Q: What surface of the target does the binder cover? These are the starting sequences.

Target, a carrier domain-containing protein from an unclassified Runella: MVFDLVDLRQFMHRRYGIDPAKIHLGSELVADLGLDELDRIELFMYLEQRYEAIFPDESLIRYESILELIIYVVLKKMEEAIPKSPFFMAV

Antibody Fv: VH: QVQLKQSGPGLVQPGGSLSITCTVSGFSLTSYNVHWVRQSPGKGLEWLGVINSDGSTRYNTPFTSRLSINKDNSKSQVFFKMNSLQSNDTAIYYCARTLPFPLPFMDYWGQGTLVTVSA VL: DIQMTQSPVILSVSPGERVSFSCRASQSVNFFVHWYQQRTNGSPRLLIKYAILKFSGIPSRFSGSGSGTDFTLSINSVESEDIADYYCQQNFSNPLTFGAGTKLELK

Folding the sequences together gives this model.
Amino acid sequence: MVFDLVDLRQFMHRRYGIDPAKIHLGSELVADLGLDELDRIELFMYLEQRYEAIFPDESLIRYESILELIIYVVLKKMEEAIPKSPFFMAV
Amino acid sequence: QVQLKQSGPGLVQPGGSLSITCTVSGFSLTSYNVHWVRQSPGKGLEWLGVINSDGSTRYNTPFTSRLSINKDNSKSQVFFKMNSLQSNDTAIYYCARTLPFPLPFMDYWGQGTLVTVSA
Amino acid sequence: DIQMTQSPVILSVSPGERVSFSCRASQSVNFFVHWYQQRTNGSPRLLIKYAILKFSGIPSRFSGSGSGTDFTLSINSVESEDIADYYCQQNFSNPLTFGAGTKLELK
């Protein structure tokens, strides 16, 4: 596993002033963490740069929680590394 | 308002064919996948297959020879066809949507179509 | 195929009680378990996605936990409208599979 939640907590604390204790897998970006649209765009850009991933334009309405962001990054990195994995055949 | 509305109940003779139309509203078939699931007393909830936003399909192995799923994006309709029905195919058939990869949970379901196979 | 085993078959509780539904996968499915509610004559309704995340509009009394092979759906104070069948479903591996369900009834 390559996703670093500690690093994400630190980034969000420094950038948005969010208490790291409020940042857990179930935390909702808007409802729990108070991120506005520009904050979420910046967060996605951080994740894109940090993990070499691409968030599609519809990401603002798709990813509501920390866990959903982690799942997207992890699955995207696995797809790039092992494109014929049985994991990516589950639709 | 997201909705999936299915065509009404069916009575099918053994060996016959089943056709169900799932008409969707509140979302585009070019942006979401549509799955088919049936529910029977003998096997409970059973996944049958999916038609993806790009038009590709995948079928559960026991059904590959007799199941066909198609869609018309402009009419917001998904078409389910199954051949060679037998009595154990009696079930309620549902359509349900998912986001494309990687978010494949079934967030909205149709009302179901009761299909009865009788002699 | 991955088998999803739900227990018990029936839960009987009084209003206001906490209840937990168990779901066990025959092999690890990570977080790729979803929970559905089905009322009599109704369609399945998504409650919990990815084992732990409440779906939009789901009351706060519902929660999910677990990862890997053991998963739990909980209602912290049961209400009469919660009378239904509850199903877990995995989408880690094809074919997608569901548990046999747990029926919730009130005493």

A: It covers a helical stretch from L67 to L75, neighbouring residues such as L25, R62 and E64, and the tail around M89. Numbering is sequential along each chain; binder residues carry VH or VL, and unprefixed ones are the target's. All structures and binding outcomes here are predictions from modelled interfaces, not measurements.

Q: With the starting design as parent, what does VH F101Y with VL F32G do?

A: It ranks about the same, so the parent stays. The pose shifts: VH F101 lies against L75, whereas the tyrosine meets R62 and Y63. Glycine gives up the contacts of VL F32 with I71 and L75. Gains and losses may cancel.

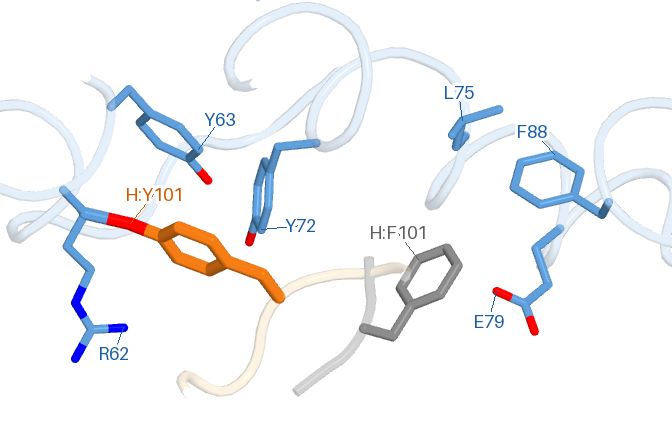
VH F101Y near target R62, Y63 and L75, with the old side chain gray, the new one orange and target residues blue. The close-ups each come from a single predicted structure, whose polar contacts are dashed; some don't hold up in repeat predictions, and the text doesn't count them.

Q: And VH S31T/P102S?

A: This ranks worse, and no reliable pose emerges. In the parent, VH S31 only grazes R62, while VH P102 rests on Y72 and L75. A polar, more flexible serine plausibly suits that greasy patch less well, though the edits are not separated.

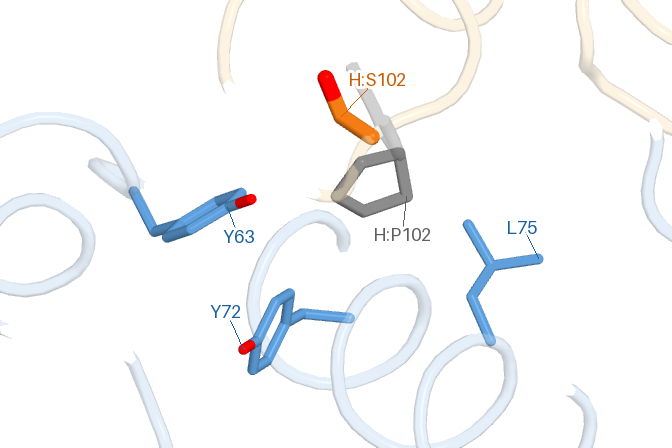
VH P102S with target Y63, Y72 and L75.

Q: What about VH P104T with VL F32W?

A: The pair ranks worse, with an uncertain placement. VH P104 has no lasting target contact but may shape CDR-H3. VL F32 sits against I71 and L75, where tryptophan could be too bulky.

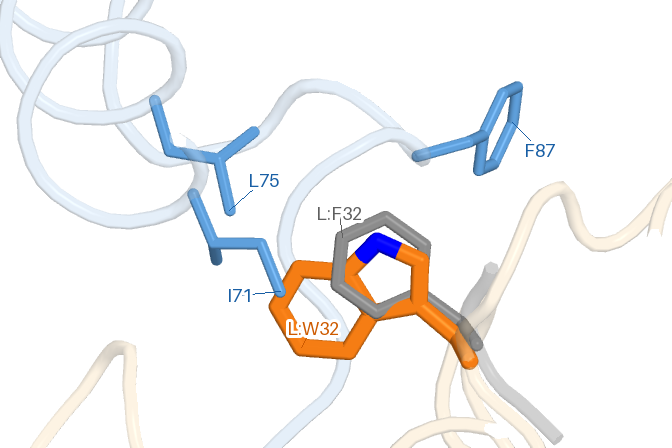
VL F32W with target I71, L75 and F87.

Q: How does VH N52R with VL F31Y/N94A fare?

A: It ranks better and becomes the parent. VH N52 only brushes V91, but the longer arginine hydrogen-bonds to the backbone of M89 and V91. Tyrosine at VL 31 turns a faint touch on L25 and L67 into real packing. Alanine at VL 94 loses the asparagine's hydrogen bond to M89 but keeps contact with A90. The gains presumably outweigh that loss, though credit belongs to all three edits together.

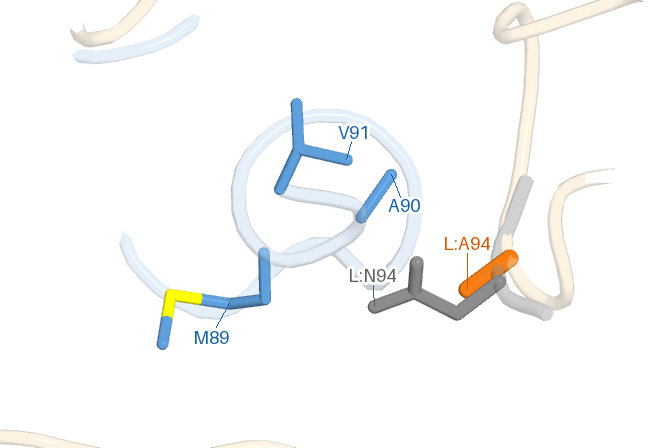
VL N94A with target M89, A90 and V91.

Q: What happens with VH P102L and VL F92Y?

A: The ranking gets worse, and the model cannot settle on a pose. Leucine keeps VH 102 hydrophobic beside Y72 and L75, so proline's shape or rigidity may be what counts. The other edit adds a hydroxyl to a ring that rests on F87, and could also be responsible.

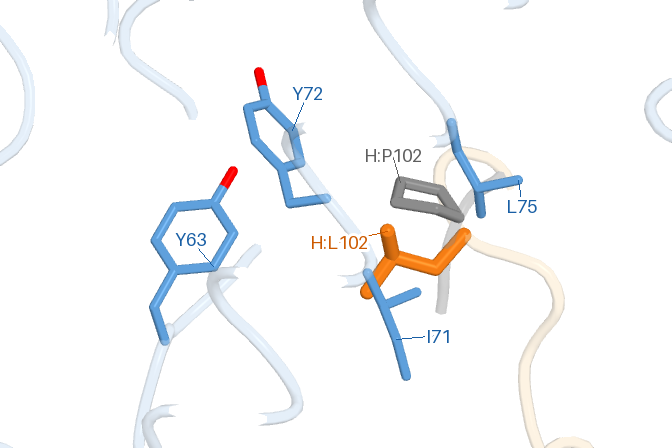
VH P102L with target Y63, I71, Y72 and L75.

Q: And VL F32L/A94Y?

A: It ranks worse, without a trustworthy pose. VL F32 touches I71, L75 and F87 in this parent, and leucine offers a smaller surface. Tyrosine may crowd the tail where VL A94 fits against A90. This variant alone cannot tell those explanations apart.

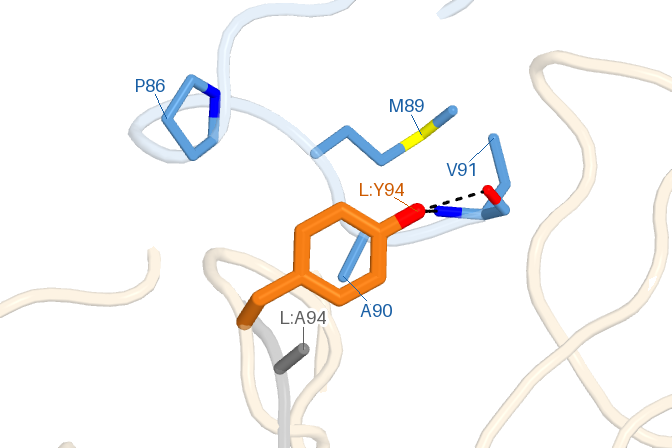
VL A94Y with target P86, M89, A90 and V91.

Q: What of VH L103I with VL F32R/K49R?

A: These rank far worse, leaving the docking unresolved. Arginine at VL 32 brings a charge to hydrophobic I71, L75 and F87, a likely cost. The other edits are milder: one reshapes VH L103 against R62 and Y63, and one keeps the charge of framework residue VL K49 but may disturb its salt bridges with E64 and E68.

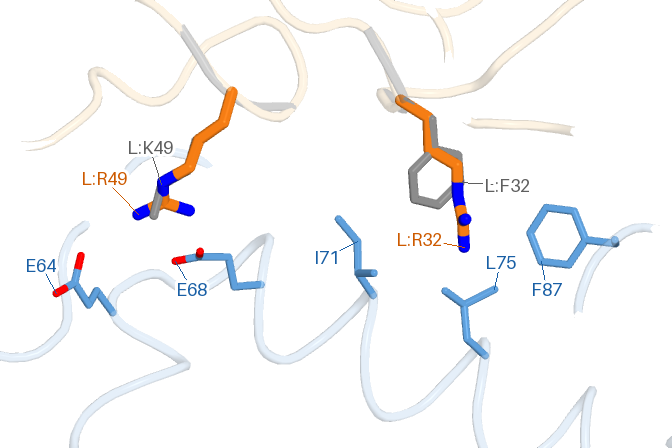
VL F32R/K49R laid onto the parent's pose, with target E64, E68, I71, L75 and F87.

Q: How does VL I52K/L96D compare?

A: Far worse is how it ranks, and no convincing complex forms. VL I52 lies on L25 and L67, a poor setting for lysine's charge. VL L96 makes no steady target contact, but aspartate there might upset the pairing of VH and VL.

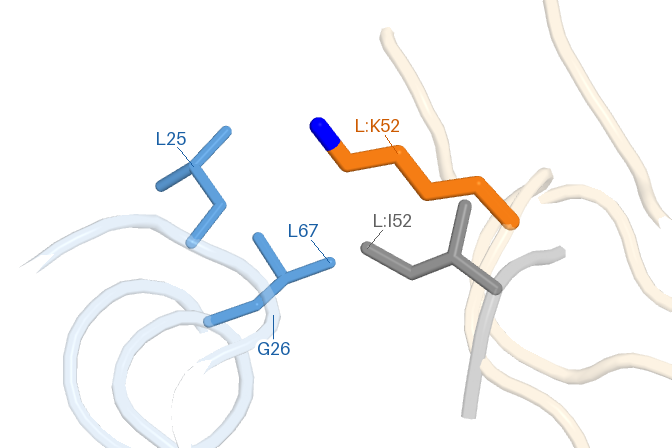
VL I52K with target L25, G26 and L67.

Q: And VH P104L with VL Y31L?

A: The variant ranks worse, and its position is uncertain. In this parent VH P104 touches V91, and VL Y31 covers L25 and L67. Both replacements are hydrophobic, so lost loop rigidity or the loss of a broad aromatic face may be the cause.

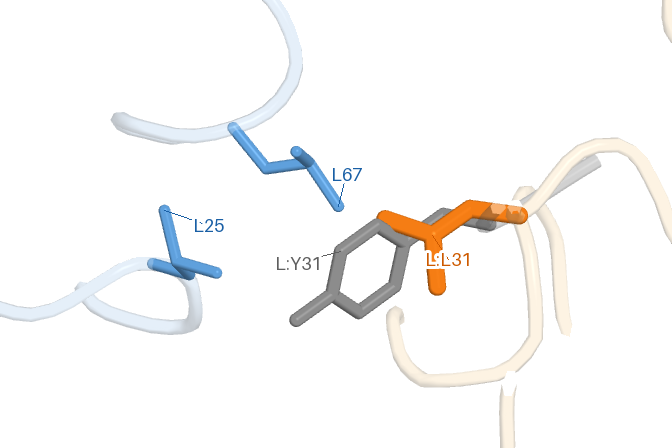
VL Y31L with target L25 and L67.

Q: What does VH R58S/F101V give?

A: A worse ranking, with no dependable pose. VH R58 lies along M89, and VH F101 now spans L75, K76 and F88. Both replacements are shorter and probably cannot reach as much of that surface.

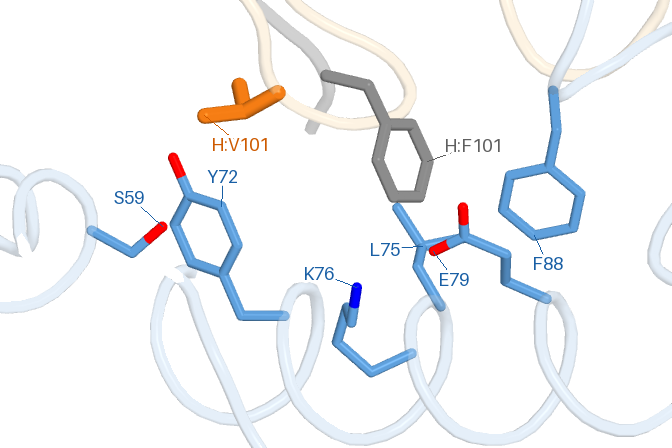
VH F101V with target Y72, L75, K76, E79 and F88.

Q: What about VH H35N with VL L53M?

A: This pair ranks far worse and lacks a credible pose. VL L53 fits against S65, L67 and E68, while VH H35 has no steady target contact. Methionine is a mild substitution, and the contacts do not explain so large a drop.

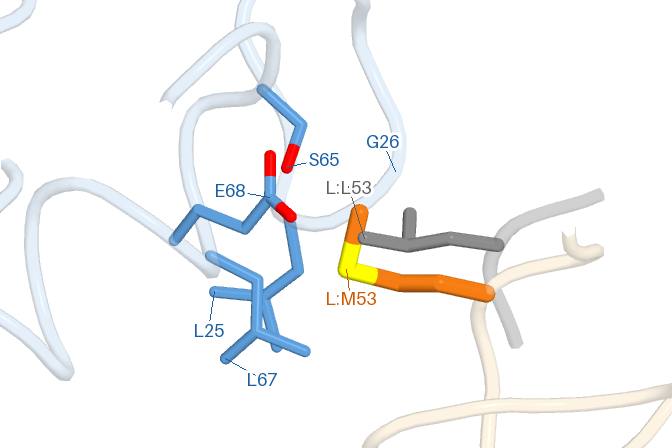
VL L53M with target S65, L67 and E68.

Q: And VH F101Y together with VL Y31L?

A: They rank worse, with the binding mode unclear. The tyrosine keeps a ring where VH F101 meets L75, K76 and F88, while leucine removes the one over L25 and L67. Both variants containing VL Y31L fall behind, which casts suspicion on that edit without isolating it.

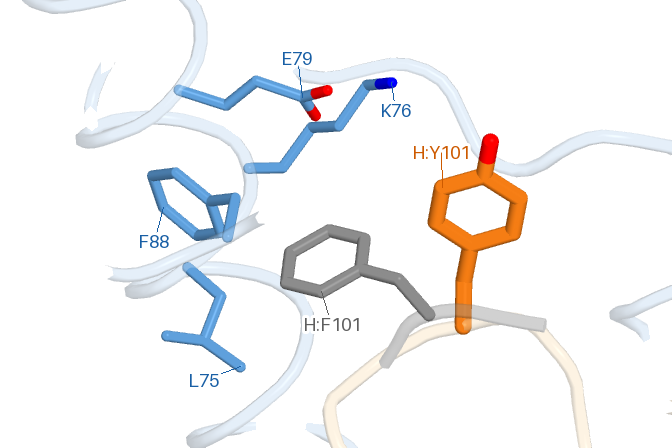
VH F101Y with target L75, K76, E79 and F88.

Q: How does VL N30F/F32L fare?

A: It ranks far better and takes over as parent. VL N30 has no steady contact, whereas phenylalanine reaches I71 and V74, plausibly burying more of the hydrophobic helix face. Leucine at VL 32 keeps I71 and L75 but lets go of F87. The pose shifts, and VL L53 leaves S65. Since VL F32L also appears in a variant that ranks worse, its partner edit evidently matters.

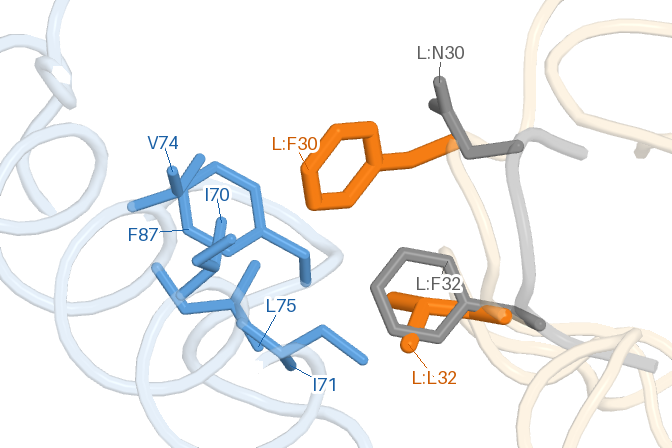
VL N30F/F32L with target I70, I71, V74, L75 and F87.

Q: What happens with VH P104E and VL N91T?

A: The ranking is better, and both edits are carried forward. Neither old residue holds a steady contact in the shifted pose; now the glutamate lies against V91 and the threonine just touches it. Elsewhere, VH S31 gains a backbone hydrogen bond to R62, VH R58 bonds to the backbone of A90, and VH F101 reaches E79, while VH P102 loses Y63. The benefit may come from loops resettling, which would also mean proline is not essential at VH 104.

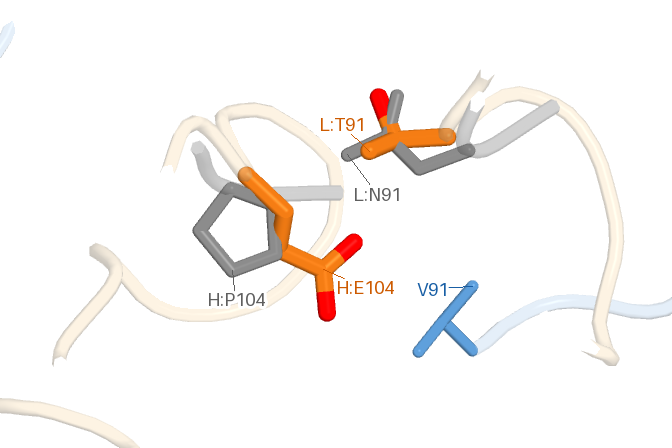
VH P104E and VL N91T with target V91.

Q: And VH F101T with VL L96F?

A: That ranks worse. VH F101 contacts L75, K76, E79, F88 and A90, and the small, polar threonine holds none of them. Phenylalanine at VL 96 loses the leucine's contact with V91. VH R58 also releases M89 and A90, and VL Q27 loses its hydrogen bond to the F87 backbone, suggesting a looser hold on the whole tail.

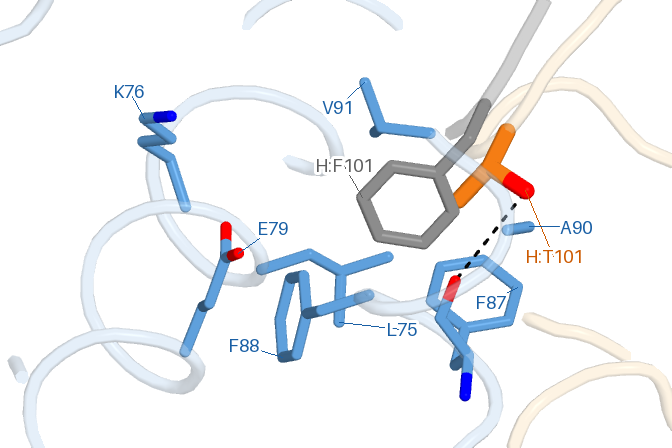
VH F101T with target L75, K76, E79, F88 and A90.

Q: What about VH F101W with VL K54R?

A: It ranks level with the parent, which is kept. Tryptophan retains L75, K76, E79 and A90 and trades F88 for V91, while VH P102 picks up I71 and VH L103 picks up R62. Neither residue at VL 54 engages the target steadily. Another large ring seems acceptable at VH 101, with no clear advantage.

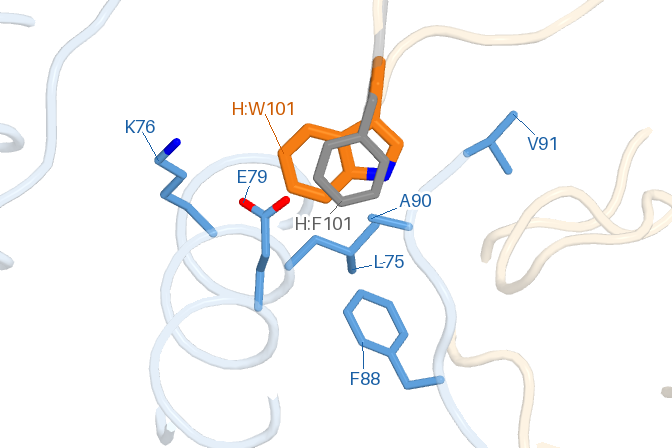
VH F101W with target L75, K76, E79, F88, A90 and V91.

Q: And VL F30D/I52L?

A: The variant ranks far worse, and the prediction offers no firm pose. Aspartate puts a small, charged group where VL F30 covers I70, I71 and V74, which is the likelier cause. Leucine at VL 52 stays hydrophobic beside L25 and L67, though its different branching could contribute.

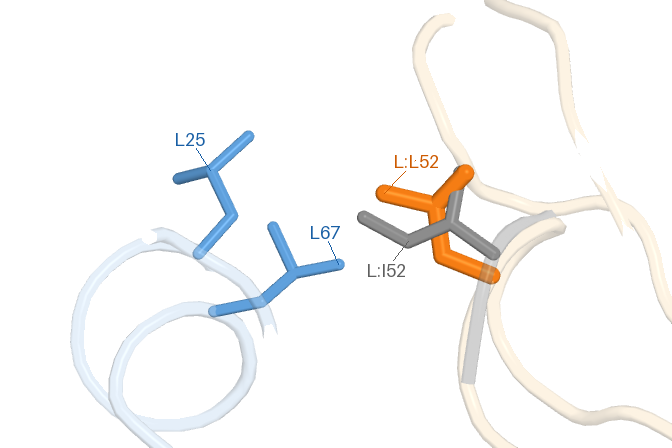
VL I52L with target L25 and L67.

Q: Which design comes out best overall?

A: The one carrying VH N52R/P104E and VL N30F/F31Y/F32L/N91T/N94A. It ranks far better than the start, and its predicted interface is confident.

Its sequences: VH: QVQLKQSGPGLVQPGGSLSITCTVSGFSLTSYNVHWVRQSPGKGLEWLGVIRSDGSTRYNTPFTSRLSINKDNSKSQVFFKMNSLQSNDTAIYYCARTLPFPLEFMDYWGQGTLVTVSA VL: DIQMTQSPVILSVSPGERVSFSCRASQSVFYLVHWYQQRTNGSPRLLIKYAILKFSGIPSRFSGSGSGTDFTLSINSVESEDIADYYCQQTFSAPLTFGAGTKLELK

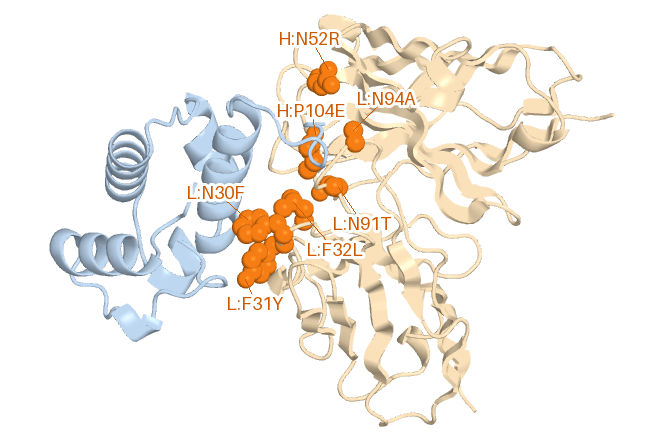
The whole final complex, with the target pale blue, the binder pale orange and side chains that differ from the start as orange spheres.

Q: What does this target want from a binder?

A: The predictions favor hydrophobic cover along the helix: an aromatic VL F30 on I70, I71 and V74, VL L32 on I71 and L75, VH P102 on Y72 and L75, and a large ring at VH 101 between helix and tail. VL Y31 and VL I52 cover L25 and L67, with VL L53 alongside.

Polar groups are favored around that core. VL K49 pairs with E64 and E68, while VH R52, VH R58 and VL Q27 hydrogen-bond to the tail's backbone. A small VL A94 sits close to the tail, and VH E104 and VL L96 meet V91.

The predictions disfavor charges at VL 30, 32 and 52, small side chains at VH 101, replacing VH P102 or VL Y31, and bulk at VL 94. Every variant combines edits, so these preferences for single positions remain inferences.